# Refining a nanobody against a bacterial peptidyl-prolyl cis-trans isomerase

The target is a bacterial peptidyl-prolyl cis-trans isomerase: MVTTDSGLQYQDSECGQGPEAASGDLVTVHYTGKLENGETFDSSVGGEPFTFPLGVGQAIPGWDEGVQGMSVGGKRTLTIPPELGYGVAGSPPVIPRNATLIFDIEVFEIQPG

The starting nanobody, numbered sequentially along its chain, is: EVQLVESGGGLVQPGRSLTLSCAASGFNITLIPTGWYRQAPGKQRELVAAILGKRTYIADSVKGRFTISRDNAKNSIYLQMNSLRPEDTALYYCAAGDLNDPDFDYWGQGTQVTVSS

Co-folded model of the target and the binder:
Amino acid sequence: MVTTDSGLQYQDSECGQGPEAASGDLVTVHYTGKLENGETFDSSVGGEPFTFPLGVGQAIPGWDEGVQGMSVGGKRTLTIPPELGYGVAGSPPVIPRNATLIFDIEVFEIQPG
Amino acid sequence: EVQLVESGGGLVQPGRSLTLSCAASGFNITLIPTGWYRQAPGKQRELVAAILGKRTYIADSVKGRFTISRDNAKNSIYLQMNSLRPEDTALYYCAAGDLNDPDFDYWGQGTQVTVSS
């Protein structure tokens, strides 16, 4: 378990191979997002993977930091404090206030930016 | 630029159904809270439905009659309105954004739904 200066925590269950994801890259992942109580609130598993540009604010801040350095085939669990997710206010009624988020992320493709 | 474009509104008789659509462009709705608001003349705007991932909210006033869904591939959200009543008459807005700061929420221009005999 690694805790960064921002308070993001991560733990790799598998390290990938090849070049690491960096800001500006297009990264394709499968993810499962859970609330701290274990409830899954979103998942791409069983459907199309999600492709996003890393580091440009199209994902929540915890993703933009937490996906950095992953390689294809990597699997990482992010524990995202509220300030790097949906904030102190949350998004009631769909995400509670002060929500810590837990994301399991697997990288399938990285296209350099 | 970020745009939300609603469609599907209209004039319908009580008891009928409508499906509202909202197409987003300039951002991806994945991981973004989105929802439908409505405003009837002389009333405050109210949240009717919201969705983030698999979590949904439907307001008590329309529970059992309205449902919300999304299609990430089409970057769109939908409001299915069944058993429409005259009190559902309103301008319906699609909204998306960072609910941590409501001043930065994105809004569509609205689509009118009128339920009348």

Nothing here rests on binding measurements; every structure and outcome is a prediction.

## CDR2 and the surface around target F41 and V94

The first round tries R55W. Binder R55 forms a salt bridge with target E39, hydrogen-bonds to the backbone of V94, and rests against L35, F41 and V94. Is R55W expected to increase affinity? No; a large decrease is expected, so the starting design remains the parent on which replacements are made. The variant has no reliable binding pose. Tryptophan offers bulk but no charge, and probably cannot stand in for arginine's polar links.

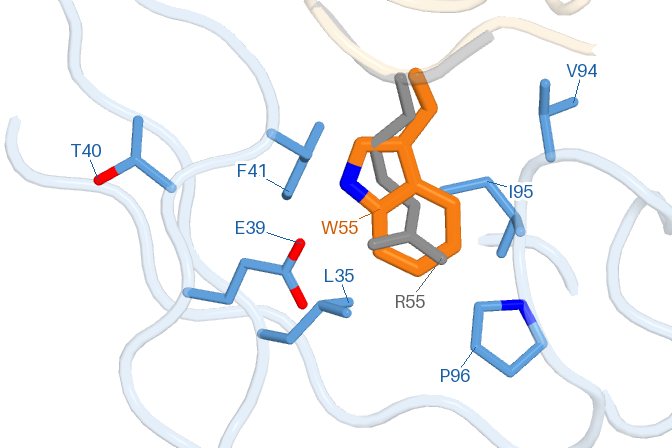
R55W, with the old side chain gray, the new one orange, and target residues including E39, F41 and V94 blue. These views use one predicted model apiece and draw its polar contacts as dashes; the text follows the consensus of the predictions, so the two can differ.

Binder G53 only grazes target F41 and D42. If G53N were made, would binding suffer? Yes, predicted binding would suffer badly. No convincing complex emerges, perhaps because this spot has no room for a side chain or needs a backbone shape that favors glycine.

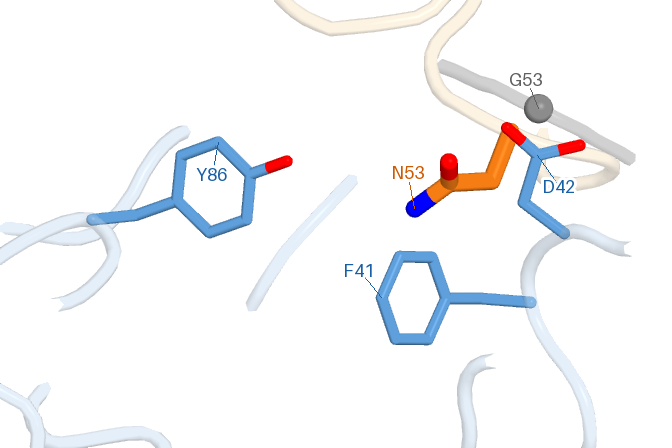
G53N laid onto the parent's pose, near target F41, D42 and Y86.

Binder A50 makes only glancing contact with target V94. How does A50Y stack up against the parent on predicted binding? Far behind it. The variant cannot be placed with confidence, and a tyrosine ring may simply be too large for the space.

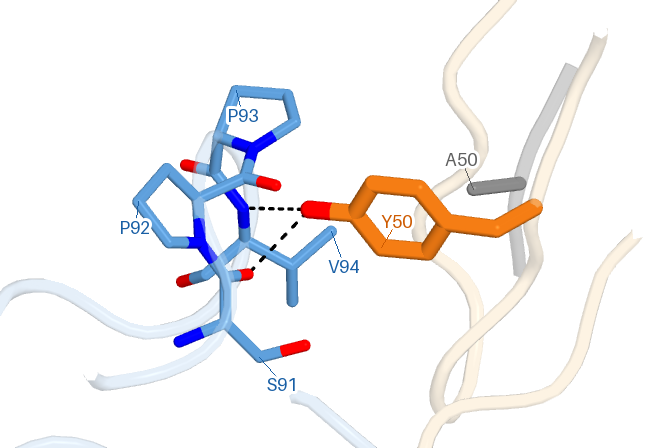
A50Y beside target S91, P92, P93 and V94.

## CDR3 and the loop around target G90

Binder N100 brushes target A89 and G90. Would you call N100M a gain or a loss for binding? Seemingly neither; the prediction is a wash, and the parent stays. Methionine reaches target P92, but this nonpolar contact apparently brings no net benefit.

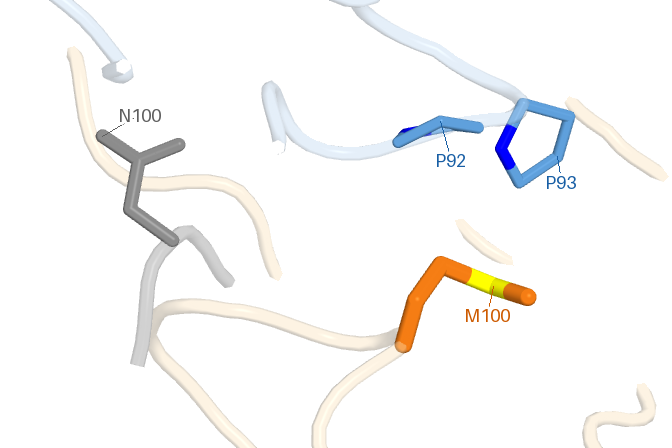
N100M near target P92 and P93, with the parent laid onto the new pose.

Binder G97 has no lasting contact with the target. Is G97Q expected to increase affinity? Yes, an increase is expected, and this variant becomes the parent. Glutamine hydrogen-bonds to the backbone of target G90. Elsewhere, binder A50 settles against target V94, and binder L99 against target I60 and Y86. The amide likely anchors CDR3 to the target loop and helps the wider interface close up.

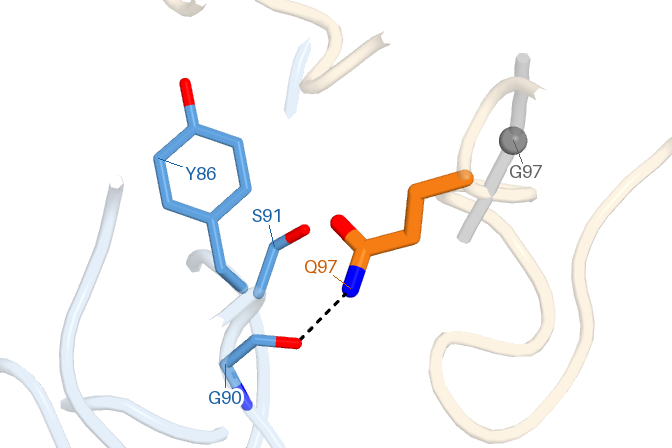
G97Q with target Y86, G90 and S91.

## The strand at target F41 and the pocket at W63

Binder K54 shares a backbone-to-backbone hydrogen bond with target F41. Would binding suffer with K54F? No, modelled binding would actually improve, and F54 is carried forward. The backbone bond survives, while phenylalanine lies along target T40, F41, D42 and S43. A flat ring probably covers this stretch better than a flexible, charged lysine does.

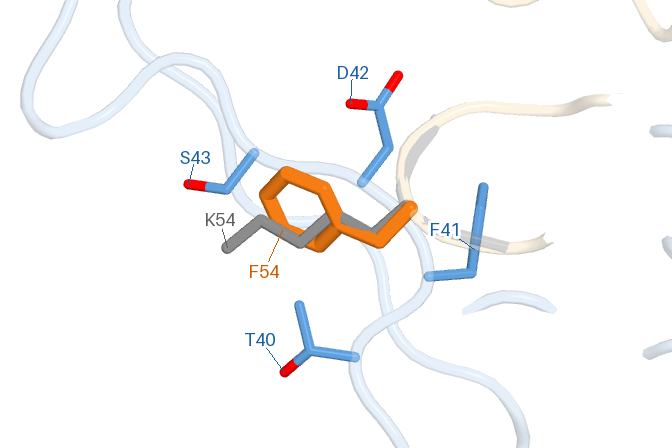
K54F alongside target T40, F41, D42 and S43.

In CDR1, binder L31 nestles among target Y31, W63 and F103, and its backbone hydrogen-bonds to target Y86. How does L31F compare with the parent? It falls behind in predicted binding. Phenylalanine keeps the hydrogen bond and target W63, but trades Y31 and F103 for F50 and A59. Binder A50 also loses its contact with target V94. The larger ring seems to fit this aromatic pocket less well than leucine.

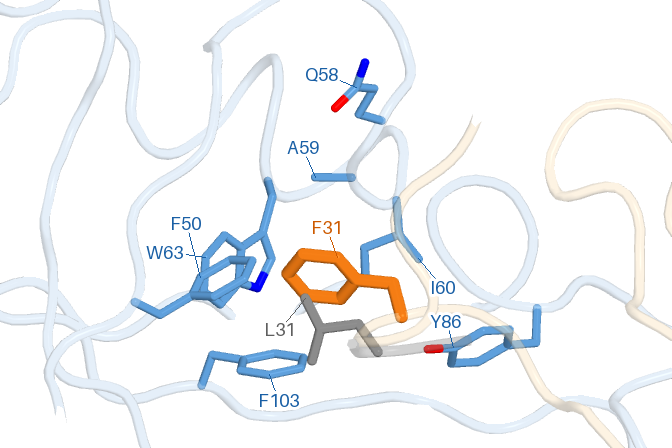
L31F among target F50, A59, W63, Y86 and F103.

## CDR2 between target E39 and P93

The next round pairs R55L with Y57G. Binder R55 still holds target E39, F41 and V94, while binder Y57 leans on target P93. Is the pair a gain or a loss for binding, in your view? Seemingly a loss, by the prediction. Leucine keeps the nonpolar contacts with F41 and V94 but forms neither the salt bridge nor the hydrogen bond. Glycine only skims P93 and V94, and binder A50 slips off target V94. The missing polar links are a plausible cause, though this round alone cannot apportion the loss.

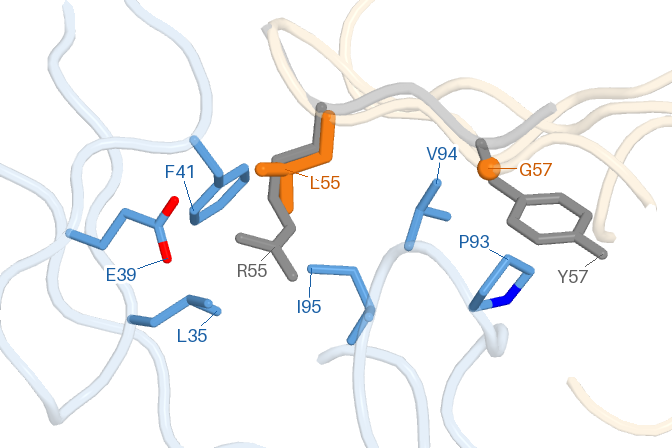
R55L and Y57G near target E39, F41, P93 and V94.

R55F puts a plain aromatic ring in place of the arginine that pairs with target E39 and bonds to the V94 backbone. Should affinity rise? No; a large drop is expected. As with tryptophan, no dependable pose is found, which suggests that aromatic surface cannot make up for arginine's charge and hydrogen bonding.

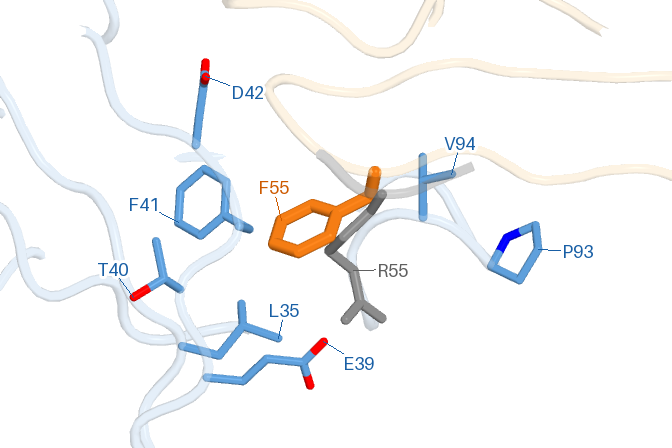
R55F laid onto the parent's pose, near target L35, E39, F41 and V94.

Binder L52 sits against target F41, Y86, V94 and I95. If L52H were made, would binding suffer? Yes, computed binding would suffer severely. The variant's placement becomes uncertain, likely because histidine brings polar nitrogens into a largely hydrophobic patch that suits leucine.

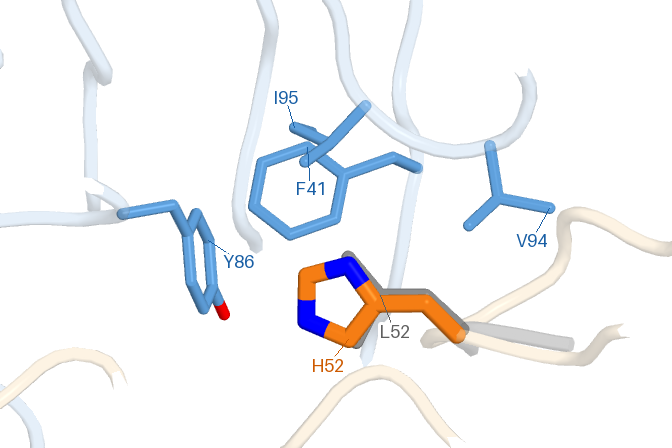
L52H laid onto the parent's pose, among target F41, Y86, V94 and I95.

Now R55L comes alone, again replacing the binder's link to target E39 and the V94 backbone. Where does it stand against the parent on predicted binding? Far behind. Leucine still touches target F41 and V94, but the polar links vanish and binder L52 loses contact with V94. Together with the aromatic variants, this suggests that hydrophobic contact is not enough at position 55. The loss was milder with Y57G present, so that glycine may cushion it.

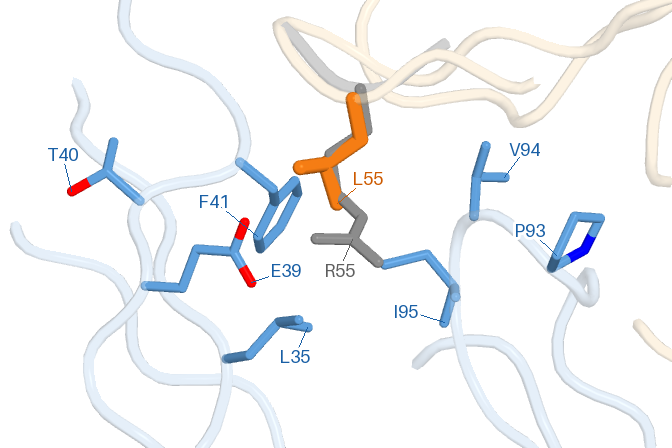
R55L near target L35, E39, F41 and V94.

## CDR1 and the aromatic pocket

L31H replaces the binder leucine lodged against target Y31, W63 and F103. Would you judge it a gain or a loss? Seemingly a loss for predicted binding. Histidine keeps target Y31, W63 and the bond to Y86, and adds contact with F50 and a hydrogen bond to D42. Like phenylalanine, however, it loses target F103. The new bond apparently does not repay the loss of leucine's branched, nonpolar fit.

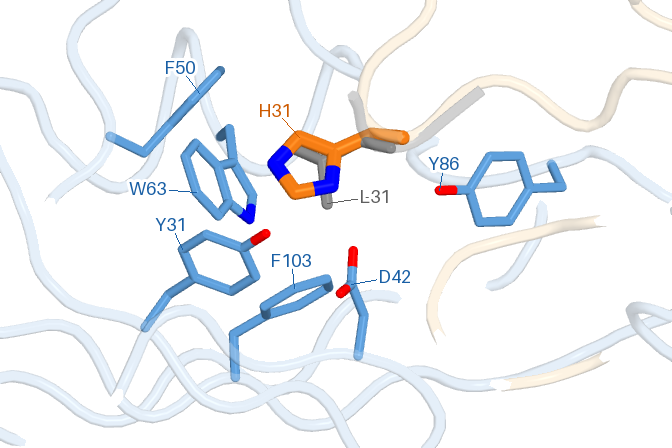
L31H among target Y31, D42, F50, W63 and F103.

## CDR2 and CDR3 along the target's strand and loop

Binder T56 lies at the fringe of target V94. Is T56W expected to increase affinity? No; little change is expected, and the parent is kept. Tryptophan hardly engages V94 either. Binder L31 exchanges target F103 for F50, and binder R55 gains a hydrogen bond to the backbone of target P93, shifts that may offset each other.

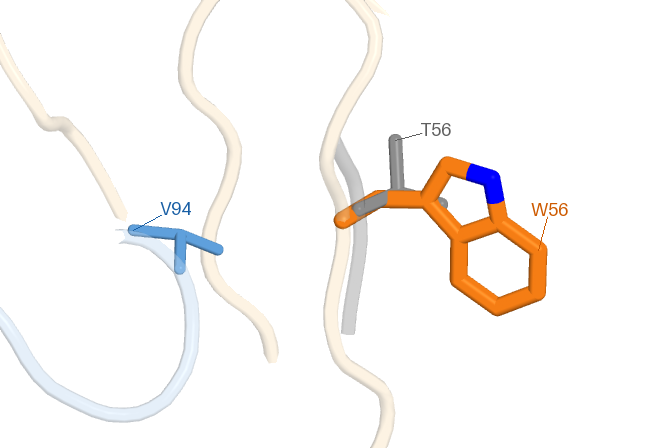
T56W beside target V94.

Binder F54 covers target T40 through S43, and binder Y57 rests on target P93. If F54S and Y57I were made together, would binding suffer? Yes, and heavily, according to the prediction. Serine retains only the backbone bond with target F41. Isoleucine meets target P93 and V94, and binder L47 gains contact with P93, while binder A50 loses V94. Removing the ring at 54 is a likely contributor, but neither replacement is tested alone.

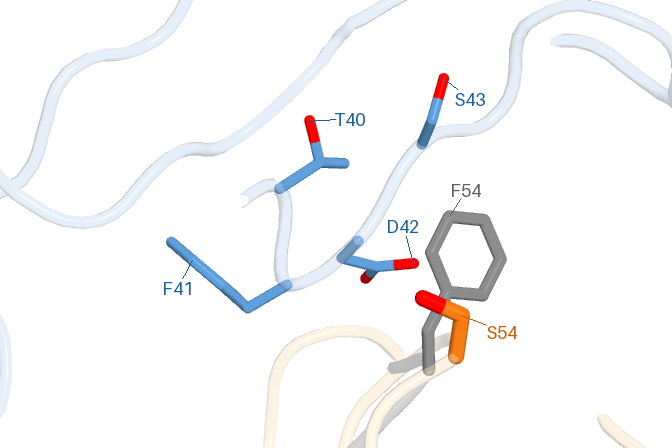
F54S alongside target T40, F41, D42 and S43.

Another round combines Y57G, which removes the ring lying on target P93, with D103E, where the binder's aspartate scarcely reaches target A89. How does this variant stack up on predicted binding? Ahead of the parent, so both replacements are carried forward. Binder G57 only brushes target P93 and V94, while binder E103 hydrogen-bonds to the backbone of target A89. Glutamate's extra reach may help, as may glycine's small size, but the credit cannot be divided.

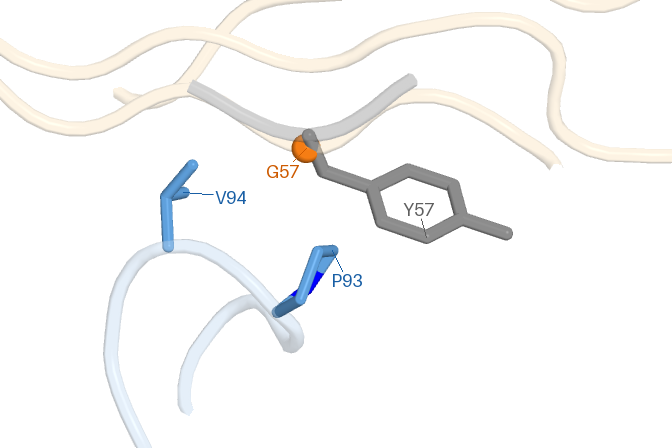
Y57G beside target P93 and V94.

E103F replaces that glutamate, the binder's link to the backbone of target A89. Is it a gain or a loss, would you say? Seemingly a loss in modelled binding. The phenylalanine finds no stable partner on the target. Binder Q97 switches its hydrogen bond from target G90 to S91, and binder P102 leaves target Y86 and G87, although binder R55 gains target L35. Glutamate probably helps hold CDR3 against the loop.

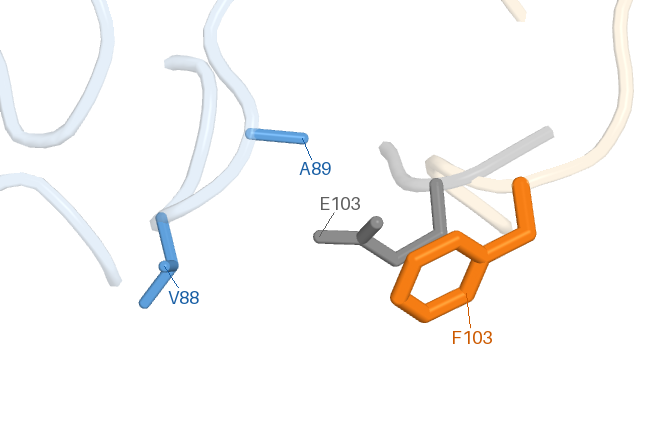
E103F near target V88 and A89.

Binder I51 has only faint contact with target V94. Is I51Y expected to raise affinity? No; a steep fall is expected, and no trustworthy pose remains. The target contacts do not explain this, though tyrosine might disturb the nanobody's own packing beneath CDR2.

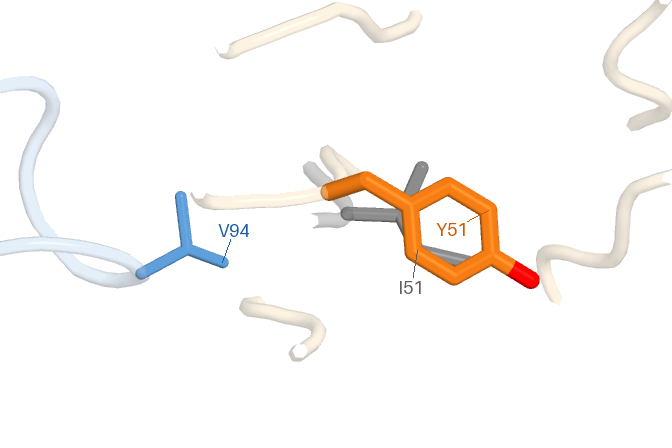
I51Y laid onto the parent's pose, near target V94.

Binder I58 makes no consistent contact with the target. If I58Y were made, would binding suffer? No, it is predicted to hold about steady, and the parent is retained. Tyrosine does not engage the target either, which probably explains the tolerance.

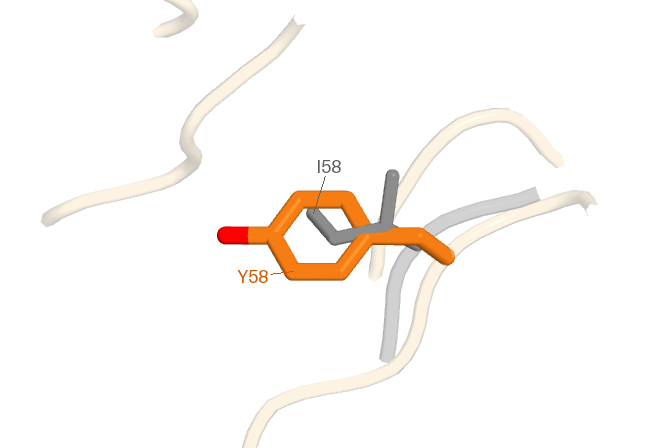
I58Y, with no target residue close enough to be drawn.

## The whole interface

The best design overall carries K54F, Y57G, G97Q and D103E. It has a confidently modelled interface and is predicted to bind far better than the starting nanobody.

Its sequence is: EVQLVESGGGLVQPGRSLTLSCAASGFNITLIPTGWYRQAPGKQRELVAAILGFRTGIADSVKGRFTISRDNAKNSIYLQMNSLRPEDTALYYCAAQDLNDPEFDYWGQGTQVTVSS

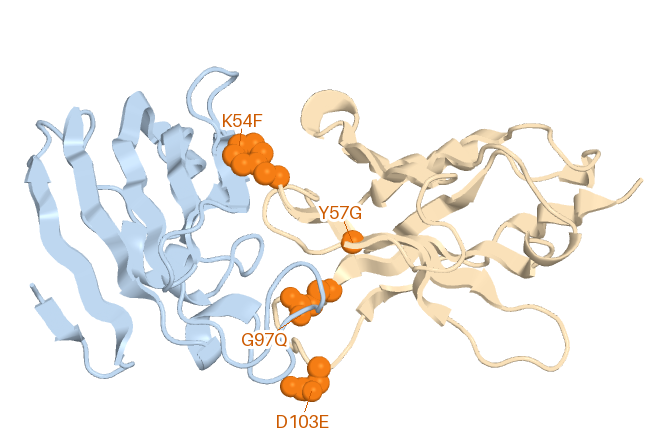
The final complex, with the target pale blue, the binder pale orange, and side chains that differ from the start as orange spheres.

The predictions favor a hydrophobic center built on two binder leucines: L31 in the pocket of target Y31, W63 and F103, and L52 against target F41, Y86, V94 and I95. Beside them, they favor phenylalanine at binder position 54 to cover target T40 through S43, and arginine at 55 to link target E39 with the V94 backbone. In CDR3, they favor polar side chains long enough to reach the target's backbone, with Q97 bonding to target G90 and E103 to target A89, though E103 arrives only together with G57.

Other binder contacts support the model but are never varied. N28 and T30 meet target F50, P33, L99 and P102 gather around target Y86, and framework R70 forms a salt bridge with target D42.

On the binder, the predictions argue against phenylalanine or histidine at 31, histidine at 52, and hydrophobic substitutes for R55 or E103. They also favor leaving A50, I51 and G53 alone, since light contact with the target does not guarantee room for a larger side chain. Added bulk at 56, 58 and 100 is tolerated but brings no predicted gain.